The target is the RCK C-terminal domain of MG323, an uncharacterized protein from Mycoplasma genitalium: HGLENEIINLGNEIIFIRSAVNNKAFFNKRLEEINFRQNTDANIISIMRSNKTVVFPLGPNTEIQPGDIITAVCQQKSLNKYLNYINP

The starting design was this 93-residue minibinder: SKREKRREEIMKLMRPLAKFLLSNIDLVEELEKEMEEKEEELEEETYEEIYNKLKKIYKKAKKSKGKSKEERMKIIKEAQLYLLKAFDLLLAN

The predicted pose of the binder on its target:
């Protein structure tokens, strides 16, 4: 299957992760509207759109769209919570 | 190998910067509220350029306690940008 997460373990329980977003409930919603931080304990750094442009920095009105790939950092203990939230 | 050594060198700088971001979540949220998002293609940089920037940003982050909120948010933004570029570099190699 073609859905993959790109994960780098930086050591000291710190994880950098890039992942496609397949939770359809997120599409066309602002990050605040889905309580992303509360539900993942992850720090989103950027979003790559399907046309390869990169959204950086993020802003209060930044929305998740179909085809987005999120780059985030989290603690290792939060990794499963993050993955289950963005791709249930 | 040289490739493995380069990866390790980059990761050693990424780790404290990532910890810096995770330790300053409130400032990251405030930065997001104050910024207007931008969509663009990021400039590609070489290993040496990214390594040198990470090193400089790490030094700024270490000296950031006692700095104003605005100065610390600028450092956070720089850290986010170069962590992103470093991550892309590691994935490509």
């Amino acid at each position: 299957h073609g859905l993959e997460n790109e994960i780098i373990n930086l050591g000291n329980e710190i994880i950098f992760i890039r992942s496609a977003v397949n939770n359809k409930a997120f599409f066309n919603k602002r990050l605040e509207e889905i309580n992303f931080r509360q539900n993942t304990d992850a720090n989103i750094i950027s979003i790559m759109r399907s046309n390869k442009t990169v959204v950086f920095p993020l802003g209060p009105n930044t929305e998740i769209q179909p085809g987005d790939i999120i780059t985030a950092v989290c603690q290792q203990k939060s990794l499963n919570k993050y993955l289950n939230y963005i791709n249930p | 190998s040289k490739r493995e050594k380069r990866r390790e060198e980059i990761m050693k700088l990424m780790r404290p910067l990532a910890k810096f971001l995770l330790s300053n979540i409130d400032l990251v949220e405030e930065l997001e509220k104050e910024m207007e998002e931008k969509e663009e293609e990021l400039e590609e940089e070489t290993y040496e350029e990214i390594y040198n920037k990470l090193k400089k940003i790490y030094k700024k982050a270490k000296k950031s306690k006692g700095k104003s909120k605005e100065e610390r948010m600028k450092i956070i933004k720089e850290a986010q940008l170069y962590l992103l570029k470093a991550f892309d570099l590691l994935l490509a190699n």

The site lay largely on the target's β-strands. Binder helices 1 and 4 covered a greasy surface including Ile8, Leu10, Ile14, Phe16 and Val73, a short binder strand paired with the target's Val54 and Phe56, and helix 2 faced the target's Arg37. Every structure and binding effect described here is a computational prediction, not a measurement.

The first step was L81R, in binder helix 4, and our model estimated that it diminished binding. Arginine still lay against the target's Phe56, as leucine had, but probably brought a charge where a nonpolar side chain fit better. The binder's Glu39 and Leu42 also lost their packing against the target's strand.

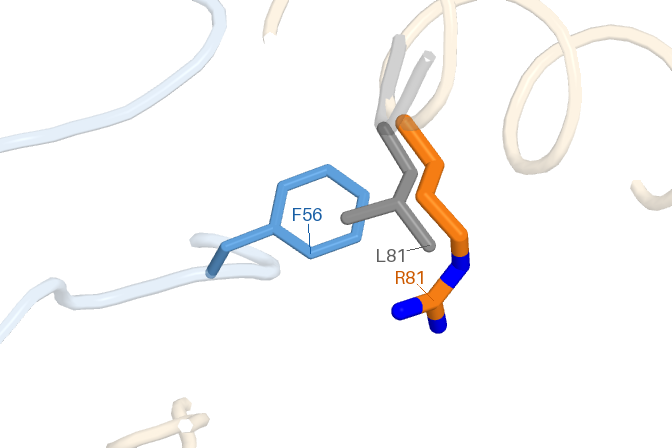
L81R beside the target's Phe56, with the old side chain gray, the new one orange and target residues blue. In every panel, a dashed line is a polar contact in that particular model; the discussion ignores those that don't recur across predictions.

I25P, in helix 2, was evaluated next, and the predicted effect was favorable. Isoleucine had rested against the target's Arg37, while proline only grazed it, so the contacts don't explain the gain. Proline's rigid ring may have helped set the local backbone shape. This design became the running best.

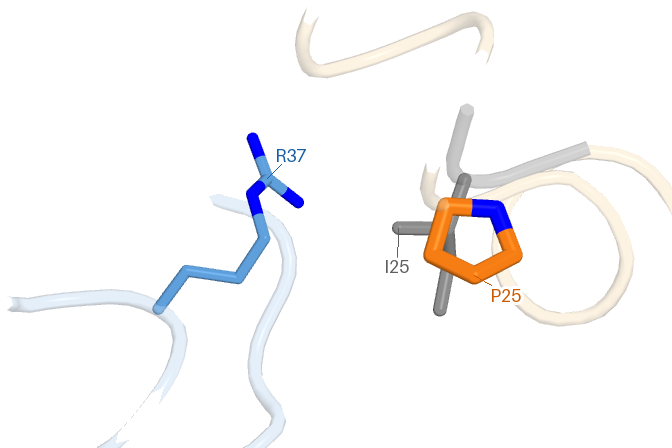
I25P near the target's Arg37.

What K33R did to predicted binding was essentially nothing. Lysine and arginine both just brushed the target's Pro60 from helix 2, and both are positive. The swap was dropped.

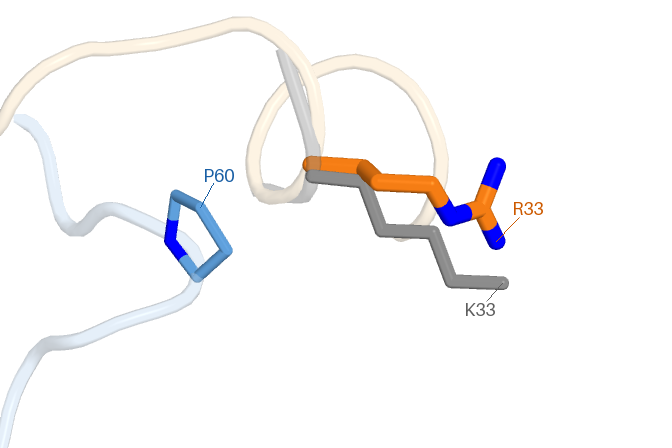
K33R near the target's Pro60.

Predicted affinity for D88E was unaltered. The longer acid in helix 4 kept aspartate's salt bridge to the target's Arg18, so either length seemed to serve. Asp88 stayed.

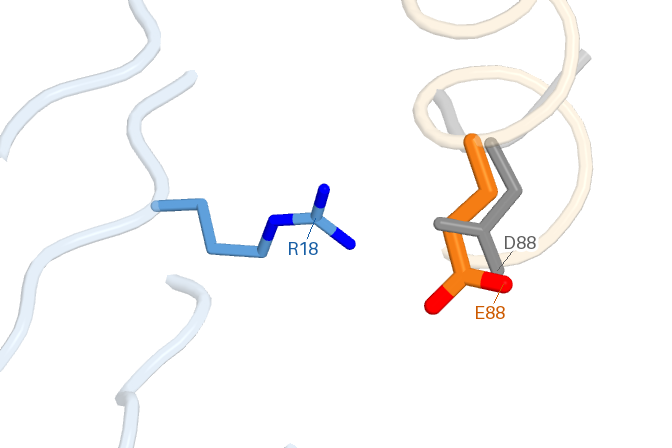
D88E with the target's Arg18.

With K38R and D88S together, the modelled interaction was preserved. On the binder's strand, arginine kept lysine's backbone hydrogen bonds to the target's Phe56 and Pro57 and its packing on Pro57. Serine gave up the Arg18 salt bridge, which suggests that bridge was dispensable, although the binder's Leu91 now leaned on Arg18. Neither swap was kept.

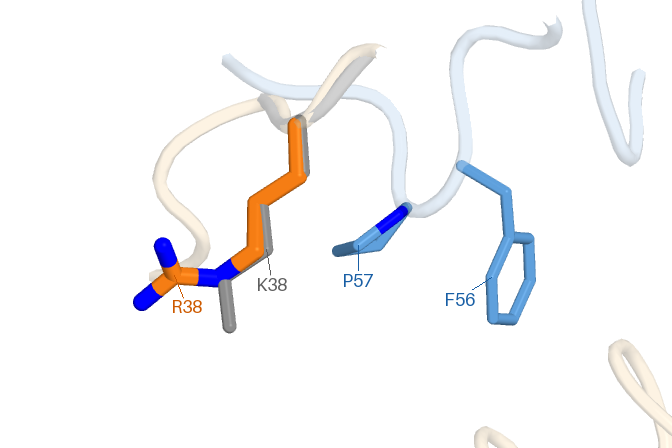
K38R with the target's Phe56 and Pro57.

Benchmarked against the running best, E29Y ranked about equally for predicted binding. In the running best, this helix 2 glutamate hardly reached the target's Arg37. Tyrosine settled against it, as aromatic rings often do with arginine, but earned no place in the design.

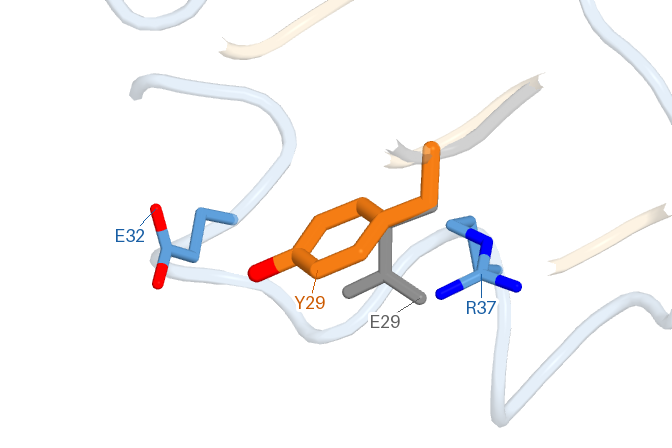
E29Y near the target's Glu32 and Arg37.

Our model estimated that P25K with E37D left binding about the same. Lysine replaced proline's faint contact with a salt bridge to the target's Asp41. In the binder's loop, aspartate kept glutamate's hydrogen bond to the target's Thr62 and its contact with Val55, while packing on Leu58 instead of Thr62. Proline was apparently not the only workable residue at 25, but the running best stood.

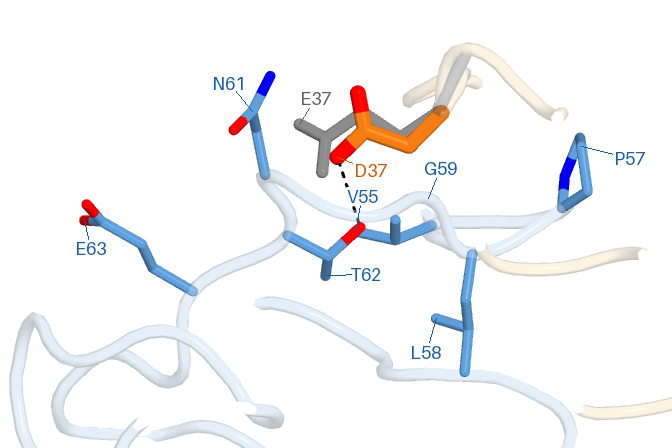
E37D among the target's Val55, Leu58, Thr62 and their neighbors.

For L21Y, in helix 1, the computed call was unfavorable. Leucine had only skimmed the target's Asn43, Ile45 and Val73, and tyrosine pressed against them. Meanwhile the binder's Lys77 came off the target's Phe56, and its Gln80 came off Ile45. The larger ring may have gained its contacts at the expense of helix 4.

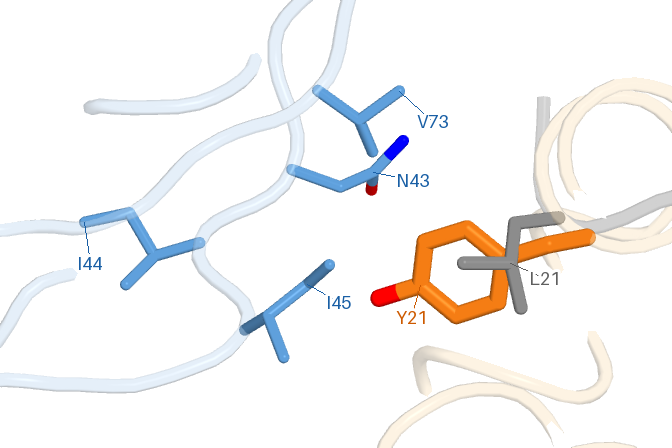
L21Y with the target's Asn43, Ile44, Ile45 and Val73.

M35T, in the loop before the binder's strand, did little to predicted binding. Threonine sat against the target's Pro57 as methionine had, so a long side chain seemed unnecessary. Met35 was retained.

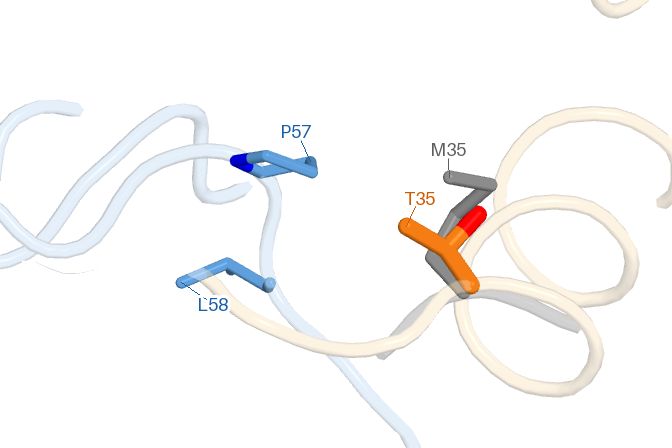
M35T beside the target's Pro57 and Leu58.

Predicted affinity for L21F was compromised. Phenylalanine kept only a glancing contact with the target's Asn43, losing leucine's light touch on Ile45 and Val73. Both aromatics fared worse despite different contacts, which points to the ring's bulk or shape more than to tyrosine's hydroxyl.

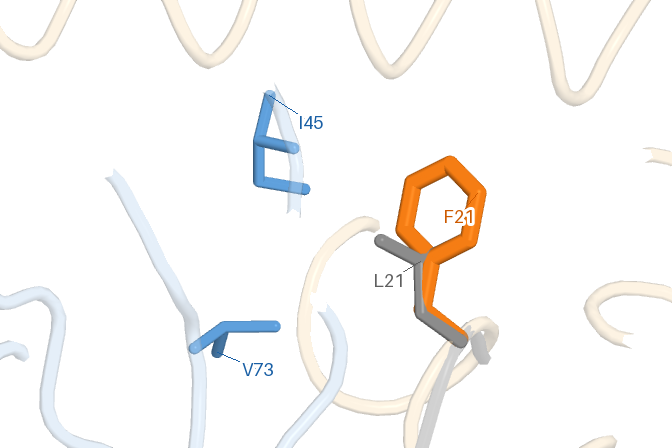
L21F near the target's Ile45 and Val73.

In the variant with R3K and E37S, the modelled interaction held steady. Position 3, in helix 1, had no lasting contact with either residue. Serine lost glutamate's packing on the target's Val55 and Thr62, picked up Leu58, and still hydrogen-bonded to Thr62. That bond was common to everything tried at 37. Neither swap was carried forward.

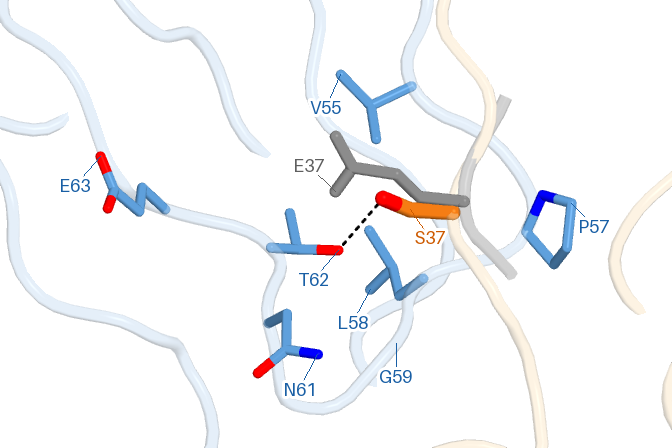
E37S among the target's Val55, Leu58, Thr62 and their neighbors.

K77E ranked about level with the running best for predicted binding. Lysine had lain across the target's Phe56 and Pro57 from helix 4, whereas glutamate scarcely met them. Neither that packing nor the positive charge looked essential, and Lys77 remained.

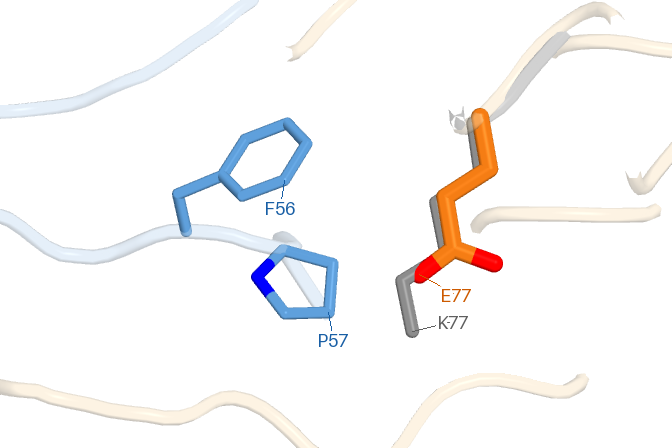
K77E near the target's Phe56 and Pro57.

Our model estimated no real change in binding from D88N with L91M, both in helix 4. Asparagine turned the salt bridge with the target's Arg18 into a hydrogen bond, and methionine covered the target's Glu6 and Ile8 as leucine had. Each did much the same job as its predecessor, and both were set aside.

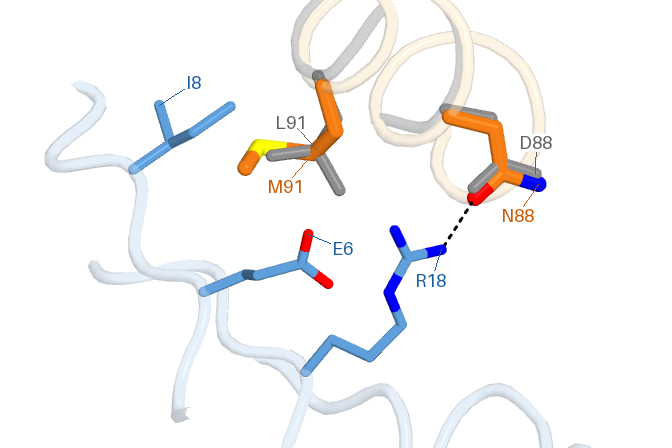
L91M and D88N with the target's Glu6, Ile8 and Arg18.

The computed call on E29D was neutral. Aspartate packed and formed a salt bridge with the target's Arg37, which glutamate had barely reached, but the binder's Glu32 lost its own bridge to that arginine. One pairing seemingly just replaced another, and Glu29 stayed.

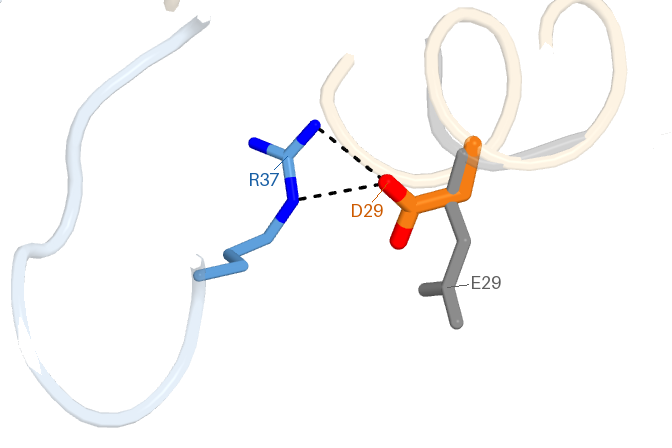
E29D with the target's Arg37.

E32Q, also in helix 2, did essentially nothing to predicted binding. Without the charge, position 32 left the target's Arg37 and lay against Leu58 and Gly59. The binder's Asp26 and Glu29 took over the pairing with Arg37, perhaps offsetting the loss. The swap was not adopted.

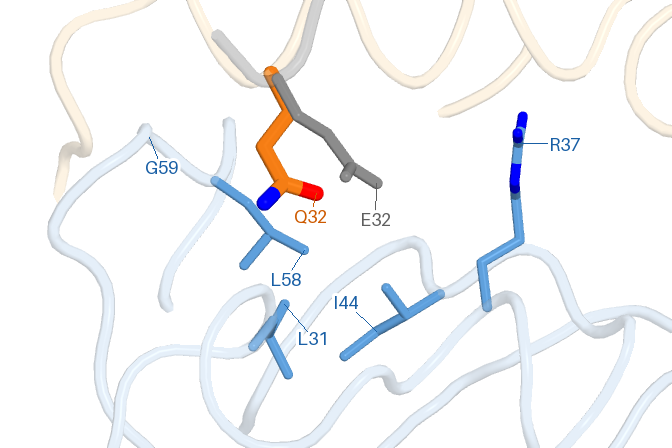
E32Q among the target's Leu31, Arg37, Ile44, Leu58 and Gly59.

Predicted affinity for K38G was likewise unaltered. Glycine lost lysine's packing on the target's Pro57 but kept the backbone hydrogen bonds to Phe56 and Pro57. Together with the arginine variant, this suggests that position 38 worked mainly through its backbone. The running best was unchanged.

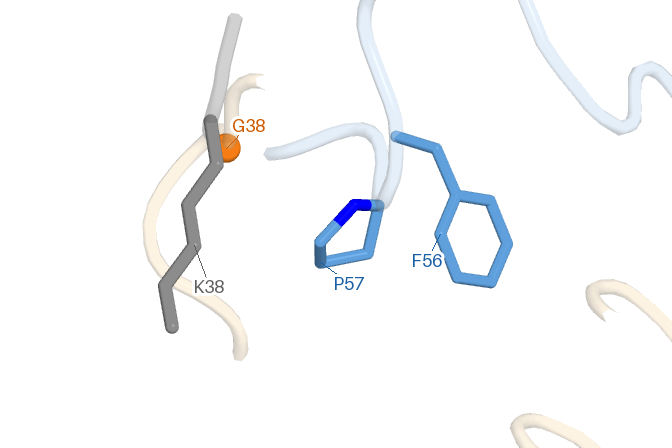
K38G with the target's Phe56 and Pro57.

With E32M and E40Q together, the modelled interaction was strengthened. Methionine traded the salt bridge with the target's Arg37 for packing on Leu58 and Gly59, and the binder's Asp26 and Glu29 again paired with Arg37. On the binder's strand, Gln40 kept the backbone pairing with the target's Val54 and added a hydrogen bond to the backbone of Phe56, plausibly through the amide donor that glutamate lacks. E32Q had made a similar rearrangement without a gain, so the benefit might come from methionine's greasier side chain, from Gln40, or from both. Neither swap was tried alone, and both were kept.

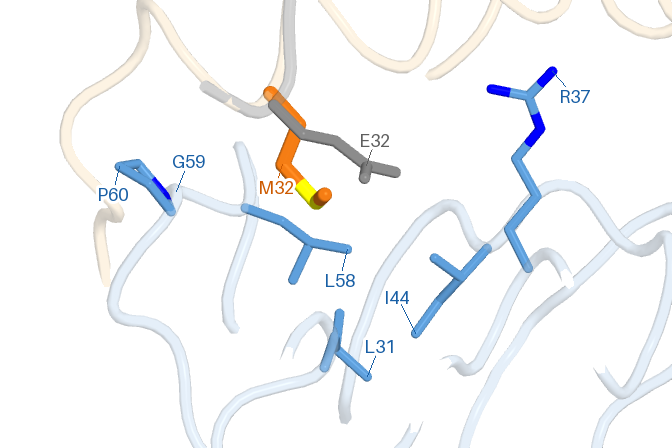
E32M among the target's Leu31, Arg37, Ile44, Leu58, Gly59 and Pro60.

That made the overall best design, carrying I25P, E32M and E40Q. It had a confidently modelled interface and was predicted to bind better than the start: SKREKRREEIMKLMRPLAKFLLSNPDLVEELMKEMEEKEQELEEETYEEIYNKLKKIYKKAKKSKGKSKEERMKIIKEAQLYLLKAFDLLLAN

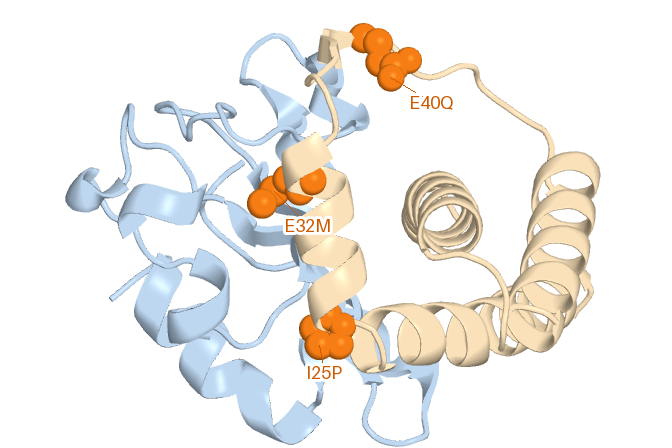
The whole final complex, with the target pale blue, the binder pale orange and the side chains that differ from the start as orange spheres.

For this target, the predictions favor a broad nonpolar face beside a paired strand. The binder's Met11, Met14 and Leu22 covered the target's Leu10, Phe16, Ile14 and Val73, while its Leu83, Leu84, Phe87, Leu90 and Leu91 covered the area around Ile8, Phe16 and Thr71. Most of these were never swapped, so their importance is inferred from the structures. On the strand, binder positions 38 and 40 supplied backbone hydrogen bonds, with a hydrogen-bonding side chain at 37 reaching the target's Thr62.

The predictions also favor proline over isoleucine at binder position 25, and methionine at 32 combined with glutamine at 40, with helix 2 acids available for the target's Arg37. Binder positions 29, 33, 35, 38, 77 and 88 tolerated the changes tried, and new salt bridges brought no predicted gain by themselves. Leucine is the preferred residue at both 21 and 81: avoid aromatic rings at 21, and avoid arginine at 81, against the target's Phe56.